The target was a diguanylate cyclase domain-containing protein from Gammaproteobacteria.

Target sequence, possibly a single domain: AHDSLTGLPNRVTFNELLDQSIKLARRDQSKCAVLFIDLDRFKIINDSLGHAAGDLLLVETSRRLRACLAESDVVARFGGDEFVVILN

Starting antibody Fv, numbered sequentially along the heavy (H:) and light (L:) chains: VH: QVQLVQSGAEVKKPGSSVKVSCKASGGSISDALSRTSWVRQAPGQGLEWMGGIFPYNGTTNYAQKFQGRVTITADESTSTAYMELSSLRSEDTAVYYCARNRFSGIMAVWGQGTTVTVSS VL: DIQMTQSPSSVSTSVGDRVTITCRASQDINDFLAWYQQKPGKAPKLLIYDATTLQSGVPSRFSGSGSGTDFTLTISTLQPEDFATYYCQQDDSKPWTFGGGTKVDIK

Modelled complex:
């Protein structure tokens, strides 16, 4: 249940975790946040430097995003240049 | 569980505009995270994504092909999204569908379609 | 834009047959691919998403496989209600694009 390029949870797993986070937030009268992250100018990098360079950027981006987040937080890739994050 | 109901068929002249509505009923508070997308299908042809909107905050995305001619809006108070296509041409004759998706482009719920005919 | 190429464009077949439809993306789309069924005069119906995940309520005779650029929809034992046109769709990158469709007709 992981994205093959980045090793992050896949979209199915992410949506399951989001539903759980929403349910828990309602029960505990707390909040969670959802962040939608697009890589600026990703298409330009692919077009000028090739898809291998784009893949390396995606892998490095996923590592950096994961490192900025708490264990309870979730990040997943939702497209070629898009990530979605749950902050609990 | 969400149901999408679209406005009725339209016959338009070249050069005019059409505005199609898509009203959502049912669903939960988590539907605020759902995008409404517009997809068209010309007679005997395949499907073509035009763009979409998050009704919650009004953020829009348009396919480049339609940029400048299509305007997608939403009225959160009535749970209705709108697609307006201007400068109509005969090749814009198509069935126009609205569809719901969360963050991805996966369209699990579709409206019934609105036939728009552009003829002189 | 990512071009999605479906084959075949049509197939004539009989109830009970195994039907295989393929879809090729012009670039790597990971598993960000959906399959839809459409009958004349009706809206498309989602069958499979994320390449292999069966939508709730869809019969298990439908299955999806593949990743990257090459994807397959399989109907293991065709039923009378399965005569329709099938579309693949990528949602890796906007604009989200569809294949040209595969019409599955009675022989």
């Amino acid at each position: 249940a992981h994205d093959s390029l980045t090793g992050l949870p896949n979209r199915v797993t992410f949506n399951e975790l989001l539903d759980q986070s929403i349910k828990l937030a309602r029960r505990d009268q707390s909040k969670c946040a959802v962040l939608f992250i697009d890589l600026d100018r990703f298409k330009i990098i692919n077009d000028s430097l090739g898809h291998a360079a784009g893949d390396l950027l995606l892998v490095e981006t996923s590592r950096r995003l994961r490192a900025c987040l708490a264990e309870s937080d979730v990040v997943a890739r939702f497209g070629g240049d898009e990530f979605v994050v749950i902050l609990n | 569980q969400v149901q999408l109901v679209q406005s009725g068929a339209e016959v338009k002249k070249p050069g005019s505009s059409v505005k199609v509505s898509c009203k959502a009923s049912g669903g939960s508070i988590s539907d605020a995270l759902s995008r409404t997308s517009w997809v068209r299908q010309a007679p005997g042809q395949g499907l073509e994504w035009m763009g979409g909107i998050f009704p919650y905050n009004g953020t829009t995305n348009y396919a480049q092909k339609f940029q400048g001619r299509v305007t997608i809006t939403a009225d959160e108070s009535t749970s209705t999204a709108y697609m307006e296509l201007s400068s109509l041409r005969s090749e814009d004759t198509a069935v126009y569908y609205c569809a719901r998706n969360r963050f991805s482009g996966i369209m699990a719920v579709w409206g019934q379609g609105t036939t728009v005919t552009v003829s002189s | 834009d990512i071009q999605m190429t479906q084959s075949p464009s049509s197939v004539s077949t009989s109830v009970g047959d195994r039907v295989t439809i393929t879809c090729r993306a012009s670039q790597d789309i990971n598993d960000f691919l959906a399959w839809y069924q459409q009958k004349p005069g009706k809206a498309p119906k989602l069958l499979i998403y994320d390449a292999t995940t069966l939508q709730s309520g869809v019969p298990s005779r439908f299955s999806g496989s593949g990743s990257g650029t090459d994807f397959t929809l399989t109907i293991s034992t065709l039923q009378p209600e399965d005569f329709a046109t099938y579309y693949c769709q990528q949602d890796d990158s906007k604009p989200w694009t569809f294949g040209g469709g595969t019409k599955v007709d009675i022989k």

All structures and binding outcomes below came from prediction, and none was measured.

## Mutant 1: L:F32L + L:D50L

In the starting design, the first incumbent, L:Phe32 of CDR-L1 lay against target Arg11, Arg77, Phe78 and Gly79, while L:Asp50 of CDR-L2 formed a salt bridge with Arg11 (unprefixed residues are the target's throughout). The model indicated that L:F32L + L:D50L weakened the interface. No reliable pose emerged. Leucine offers neither a flat ring nor a negative charge, so either substitution could have loosened the hold on Arg11.

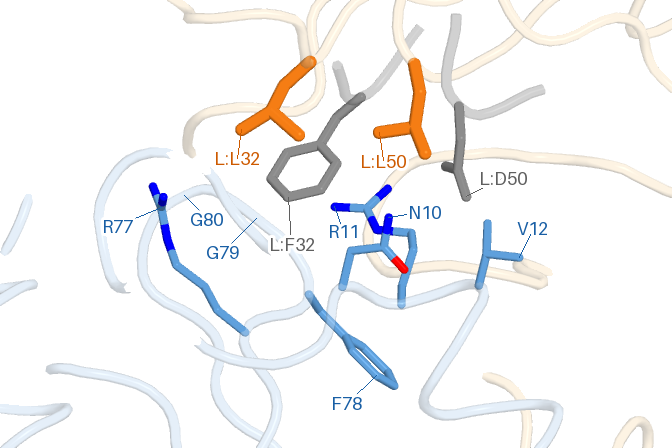
L:F32L + L:D50L near target Arg11, Arg77, Phe78 and Gly79, with old side chains gray, new ones orange and target residues blue. In every panel, a dashed line is a polar contact in that particular model; the description keeps to bonds found in a majority of the models.

## Mutant 2: L:Q27V + L:D92T

L:Gln27 of CDR-L1 grazed His51, and L:Asp92 of CDR-L3 hydrogen-bonded to the Gly80 backbone. With both replaced, recognition of the target was predicted to deteriorate. The mutant could not be placed with confidence. A β-branched threonine may have suited the loop at Gly80 poorly, although the valine could also have contributed.

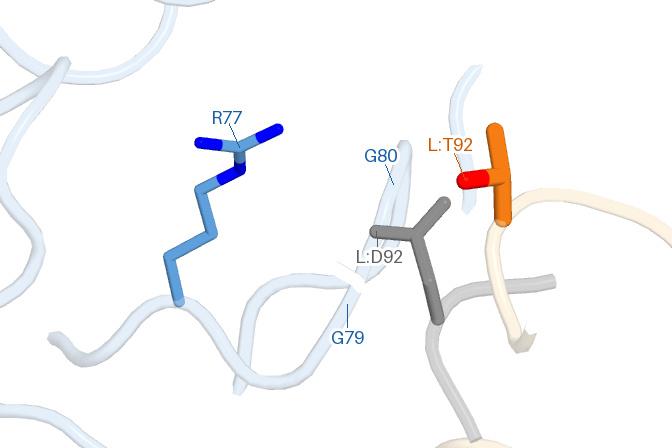
L:D92T beside target Arg77, Gly79 and Gly80.

## Mutant 3: L:D50E + L:T53I

Both positions lay in CDR-L2, where L:Asp50 paired with Arg11 and L:Thr53 lightly touched Val12. Upon substitution, the complex was predicted to form more readily, and this mutant became the incumbent. L:Glu50 kept the salt bridge and also packed against Arg11 and Val12, whereas L:Ile53 still made only marginal contact with Val12. The extra methylene of glutamate plausibly added packing on this target helix without sacrificing charge, but the two substitutions were not separated.

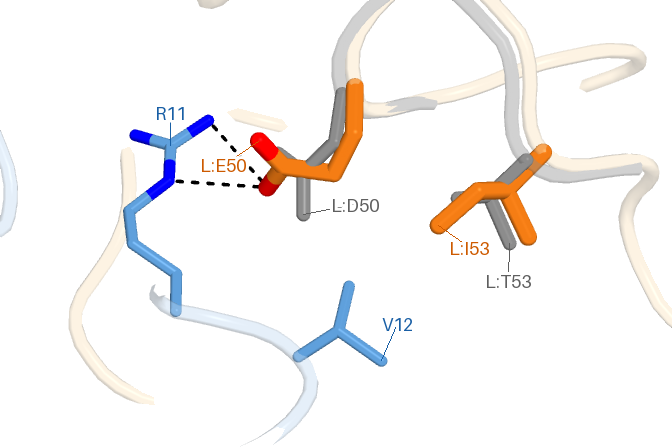
L:D50E + L:T53I beside target Arg11 and Val12.

## Mutant 4: H:R35H + L:D92T

H:Arg35 of CDR-H1 brushed Phe36, and L:Asp92 was hydrogen-bonded to Gly80. As far as predicted binding went, the pair was strongly detrimental. The model settled on no dependable pose. Threonine at L:92 had now appeared in two poorer mutants, which cast suspicion on it without clearing the shorter, largely uncharged histidine.

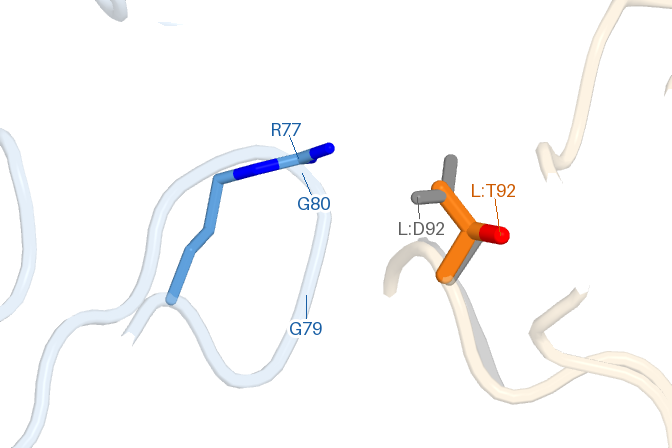
L:D92T, overlaid on the incumbent's pose, near target Arg77, Gly79 and Gly80.

## Mutant 5: H:F54M + H:F103N

H:Phe54 of CDR-H2 rested on Phe36, and H:Phe103 of CDR-H3 contacted Phe14, Leu18, Val34, Phe36, Phe78 and Val84. The computed outcome was a greatly destabilized complex. Its geometry was uncertain. A small, polar asparagine would cover so hydrophobic a patch poorly, making H:F103N the likelier cause.

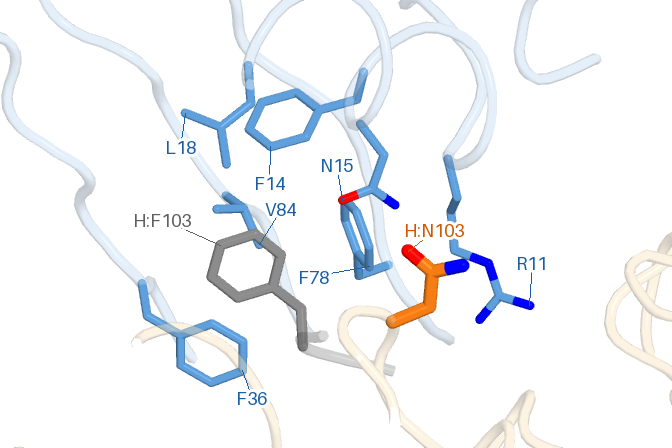
H:F103N, overlaid on the incumbent's pose, among target Phe14, Leu18, Phe36, Phe78 and Val84.

## Mutant 6: H:F54K + L:S93R

H:Phe54 packed against Phe36, while L:Ser93 of CDR-L3 had no persistent target contact. As a result of these substitutions, predicted affinity increased greatly, and the mutant became the incumbent.

H:Lys54 formed salt bridges with Asp38 and Glu82 on the target's strands. L:Arg93 packed against the helical residues Phe42, Asn46 and His51, hydrogen-bonded to Asn46 and the His51 backbone, and paired with Asp55, albeit close to the like-charged Arg77. Both long, basic side chains thus reached acidic partners, the probable source of the gain.

The pose also shifted. H:Leu33 and H:Arg35 came against Phe36, H:Phe103 exchanged Phe14 and Leu18 for Arg11, and H:Arg102 lost its salt bridge with Asp19.

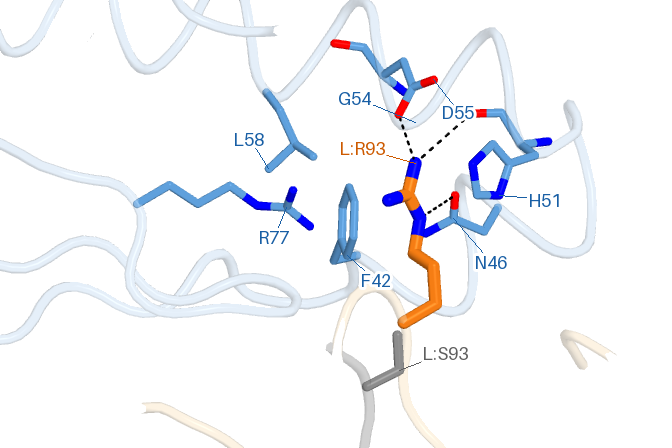
L:S93R among target Phe42, Asn46, His51, Asp55 and Arg77.

## Mutant 7: H:S104A + L:N30T

H:Ser104 of CDR-H3 packed against Phe78 and Gly79 and hydrogen-bonded to their backbone and to Glu82. L:Asn30 of CDR-L1 hydrogen-bonded to Ser4. According to the model, the substitutions strengthened the interface, and both were carried forward in a new incumbent.

H:Ala104 retained the packing and the main-chain hydrogen bond with Phe78 but gave up the other bonds, while L:Thr30 bonded to Arg77 instead of Ser4. Elsewhere, H:Tyr56 gained contact with Phe36 and L:Asp92 lost a backbone hydrogen bond to Arg77. These exchanges did not clearly explain the gain, though they suggested that the hydroxyl at H:104 was dispensable.

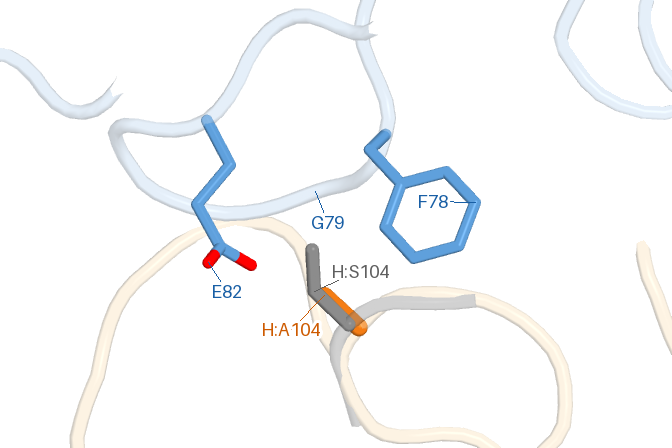
H:S104A beside target Phe78, Gly79 and Glu82.

## Mutant 8: L:T30R + L:R93S

L:Thr30 hydrogen-bonded to Arg77, and L:Arg93 engaged Phe42, Asn46, His51 and Asp55. Once these substitutions were made, recognition was expected to deteriorate sharply. L:Arg30 took over the pairing with Asp55, also near Arg77, but L:Ser93 made no lasting contact. The H:Ala104 contact with Gly79 and the L:Asp91 main-chain bond with Gly80 were lost too. A relocated charge apparently could not replace the packing and hydrogen bonds of L:Arg93.

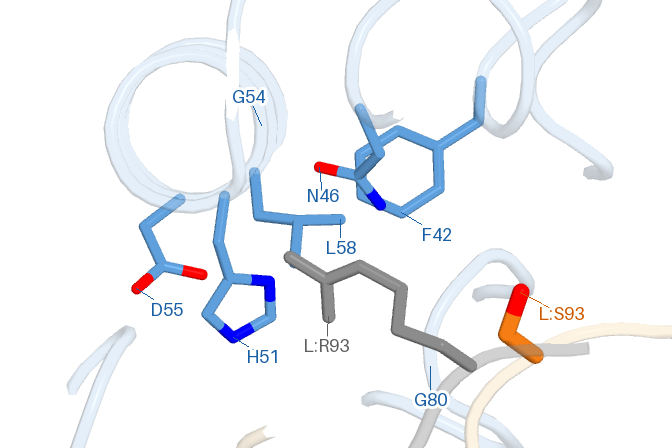
L:R93S near target Phe42, Asn46, His51 and Asp55.

## Mutant 9: L:E50D + L:D92Y

L:Glu50 paired with Arg11 and packed against it and Val12. L:Asp92, though close to the like-charged Asp55, formed a salt bridge with Arg77 and a main-chain bond with Gly80. Upon substitution, the modelled complex formed far less readily.

L:Asp50 kept only its salt bridge. L:Tyr92 packed against Gly80 and made main-chain bonds with Gly80 and Asp81, but the Arg77 salt bridge disappeared, as did that between H:Lys54 and Glu82. The added contacts evidently did not offset the lost ion pairs and packing.

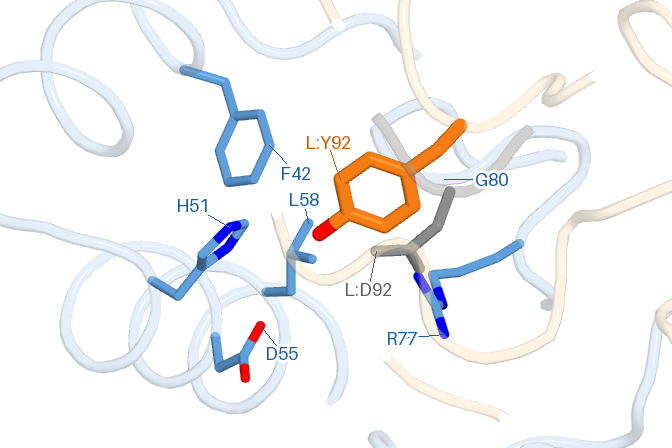
L:D92Y near target Asp55, Arg77 and Gly80.

## Mutant 10: L:F32D + L:R93F

L:Phe32 lay against Arg11, Arg77 and Gly79, and L:Arg93 reached Phe42, Asn46, His51 and Asp55. For predicted binding, this pair was highly detrimental. No trustworthy pose was obtained. Aspartate might complement the two arginines in charge but lacks a broad packing face, while phenylalanine at L:93 could supply neither side-chain hydrogen bonds nor a salt bridge.

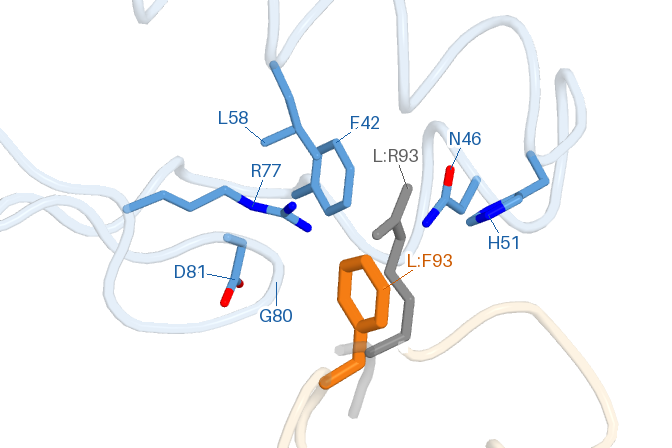
L:R93F near target Phe42, Asn46 and His51.

## Mutant 11: H:Y56F + H:I106W

H:Tyr56 of CDR-H2 packed against Phe36, and H:Ile106 of CDR-H3 only skimmed Arg11. The predicted outcome was a much less stable complex.

H:Phe56 kept its contact and H:Trp106 packed against Arg11, but H:Phe103 left Arg11 and Val12, gaining Phe14. H:Arg35 lost Phe78, while H:Arg102 gained bonds to Asn15 and Asp19. The bulky indole may have displaced H:Phe103, although an effect of the missing tyrosine hydroxyl was not excluded.

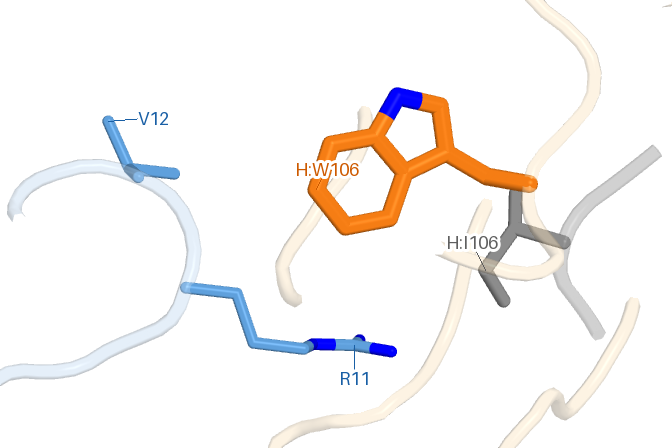
H:I106W beside target Arg11 and Val12.

## Mutant 12: H:L33I + L:D28E

H:Leu33 of CDR-H1 was in slight contact with Leu18, and L:Asp28 of CDR-L1 made a backbone hydrogen bond to His51. After these substitutions, predicted affinity held about steady, and the incumbent was retained. H:Ile33 packed against Phe36, and L:Glu28 preserved the hydrogen bond. Both changes were conservative, and a bond made through the backbone would be expected to depend little on side-chain length.

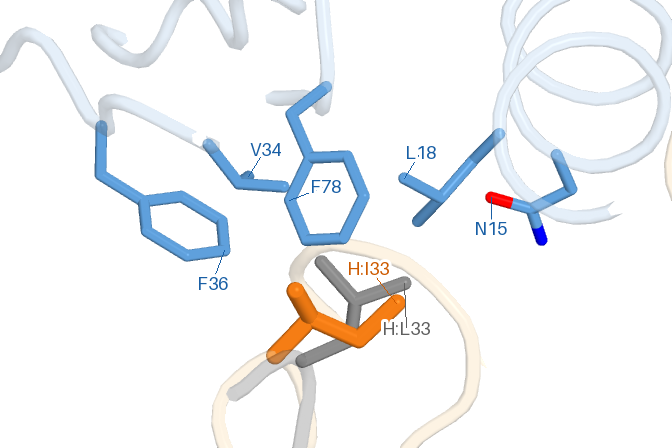
H:L33I near target Leu18, Val34 and Phe36.

## Mutant 13: H:I106V + L:R93S

H:Ile106 sat at the margin of Arg11, whereas L:Arg93 contacted Phe42, Asn46, His51 and Asp55. The model reported a severely weakened interface. H:Val106 remained marginal, and L:Ser93 had no stable partner. H:Ala104 again lost Gly79 and L:Asp91 its bond with Gly80, despite new contacts of H:Ile29 with Ile22 and L:Phe32 with Gly80. Because the valine changed little locally, removal of the arginine was probably the main cause.

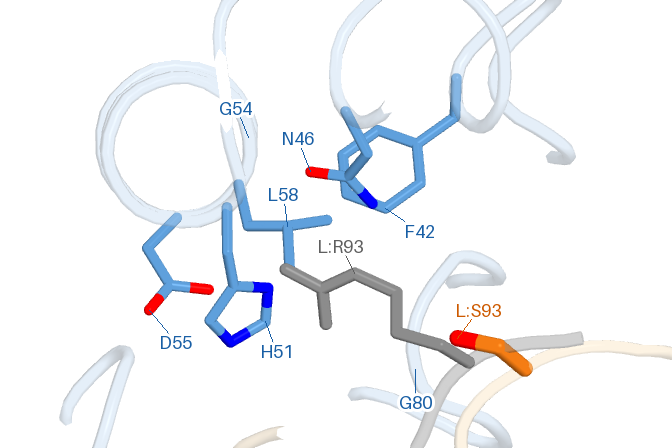
L:R93S with target Phe42, Asn46, His51, Asp55 and Gly80.

## Mutant 14: H:F103N + L:F32Q

H:Phe103 packed against Arg11, Val12 and Phe78, and L:Phe32 against Arg11, Arg77 and Gly79. With both exchanged, recognition was predicted to deteriorate markedly. The binding mode was left unresolved. Two rings contacting Arg11 had given way to polar amides, presumably at the cost of hydrophobic packing and any cation–π attraction.

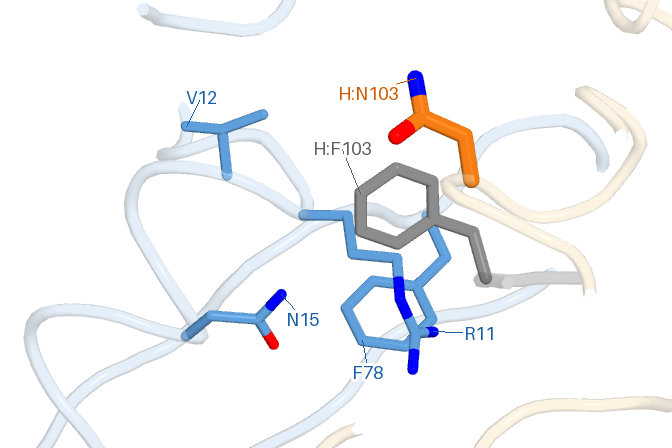
H:F103N near target Arg11, Val12 and Phe78.

## Mutant 15: H:A32Y + L:F32E

H:Ala32 of CDR-H1 made no consistent target contact, while L:Phe32 rested against Arg11, Arg77 and Gly79. Upon substitution, the complex was computed to form much less readily. No credible pose was found. The tyrosine's effect was unknown, but leucine, aspartate, glutamine and glutamate at L:32 had now all accompanied losses, always with a second substitution. This suggested that the ring mattered more than charge complementarity.

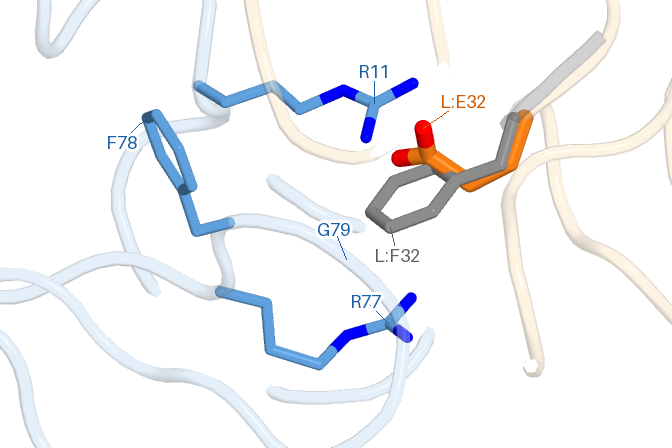
L:F32E, overlaid on the incumbent's pose, near target Arg11, Arg77, Phe78 and Gly79.

## Mutant 16: L:D91Y + L:D92T

In CDR-L3, L:Asp91 paired with Arg11 and L:Asp92 with Arg77, and both made main-chain bonds with Gly80. In terms of modelled binding, replacing them was very detrimental. The prediction gave no firm placement. Neither new residue could form a salt bridge, so both target arginines probably lost an acidic partner at once.

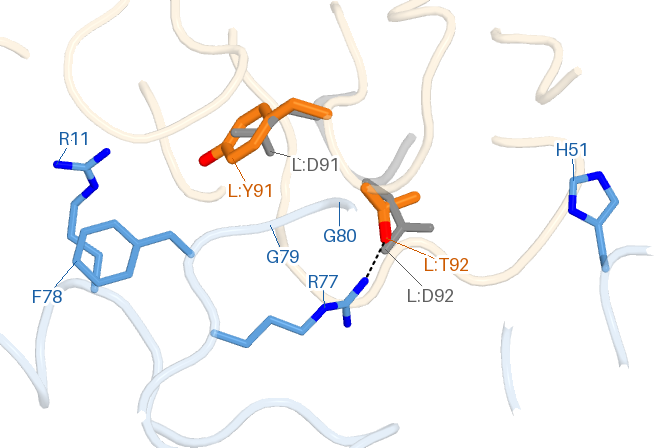
L:D91Y + L:D92T near target Arg11, Arg77 and Gly80.

## Mutant 17: L:E50D + L:R93S

L:Glu50 engaged Arg11 and Val12, and L:Arg93 spanned Phe42, Asn46, His51 and Asp55. The computed outcome of this double reversion was strong destabilization.

L:Asp50 kept its salt bridge without the packing, and L:Ser93 merely grazed Phe42 and Asp81. H:Lys54 lost Glu82, L:Thr30 lost Arg77 and H:Ala104 lost Gly79. New packing on Leu18 and Gly80 did not compensate. Both shorter side chains seemed to lack the necessary reach, as in the other mutants that restored them.

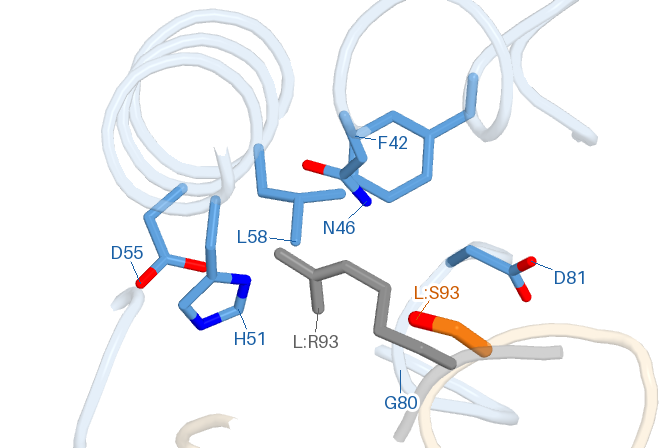
L:R93S near target Phe42, Asn46, His51, Asp55 and Asp81.

## Mutant 18: H:L33F + H:F103Y

H:Leu33 lay at the edge of Leu18, and H:Phe103 packed against Arg11, Val12 and Phe78. As a result of the two substitutions, predicted affinity decreased steeply. The mutant had no well-defined pose. The tyrosine hydroxyl may have been unwelcome in a largely nonpolar site, or the larger ring at H:33 may have crowded the interface.

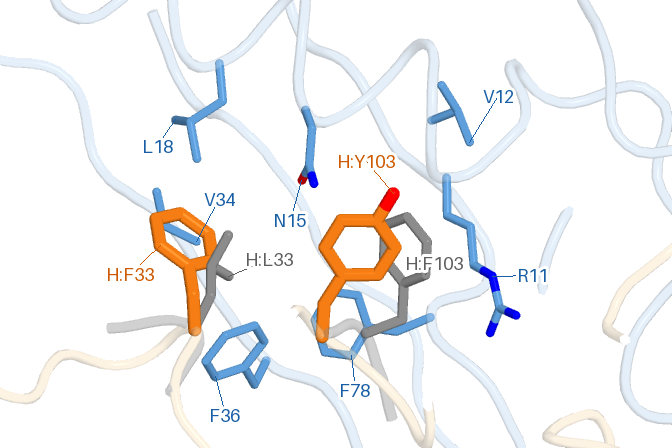
H:L33F + H:F103Y, overlaid on the incumbent's pose, near target Arg11, Val12, Leu18, Phe36 and Phe78.

## Final design and target preferences

Mutant 7 was the best design overall, carrying H:F54K + H:S104A + L:N30T + L:D50E + L:T53I + L:S93R. Its interface was modelled with confidence, and it was predicted to bind far better than the starting design.

Final sequence: VH: QVQLVQSGAEVKKPGSSVKVSCKASGGSISDALSRTSWVRQAPGQGLEWMGGIKPYNGTTNYAQKFQGRVTITADESTSTAYMELSSLRSEDTAVYYCARNRFAGIMAVWGQGTTVTVSS VL: DIQMTQSPSSVSTSVGDRVTITCRASQDITDFLAWYQQKPGKAPKLLIYEATILQSGVPSRFSGSGSGTDFTLTISTLQPEDFATYYCQQDDRKPWTFGGGTKVDIK

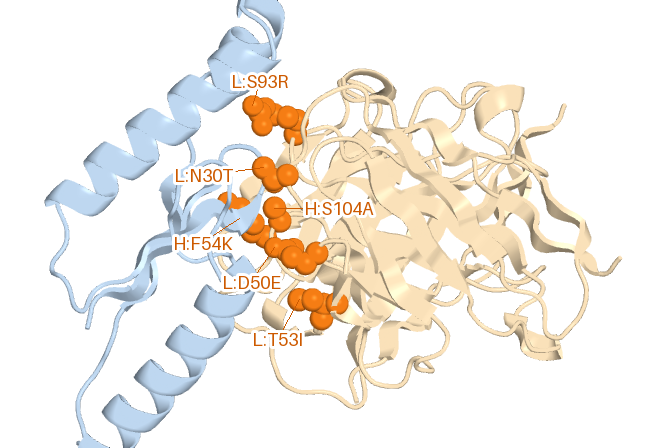
The final complex, with the target pale blue, the binder pale orange and side chains that differ from the start as orange spheres.

The predictions favored long, basic side chains facing the target's acids: arginine at L:93, which combined an Asp55 salt bridge with contacts to Phe42, Asn46 and His51, and lysine at H:54 for Asp38 and Glu82. Opposite the target's arginines they favored acids, with L:Glu50 and L:Asp91 at Arg11 and L:Asp92 at Arg77. Phenylalanines at L:32 and H:103 supplied packing around Arg11, Val12 and Arg77 to Gly79. A small alanine at H:104 sufficed for main-chain pairing with Phe78, L:Thr30 offered Arg77 a hydrogen bond, and L:Ile53 presented a nonpolar surface to Val12.

Conservative changes at H:33 and L:28 were tolerated. Because substitutions came in pairs, individual contributions remained inferred, but the predictions argued against replacing either phenylalanine, removing the CDR-L3 aspartates, shortening L:Glu50, giving up L:Arg93 or adding bulk at H:106.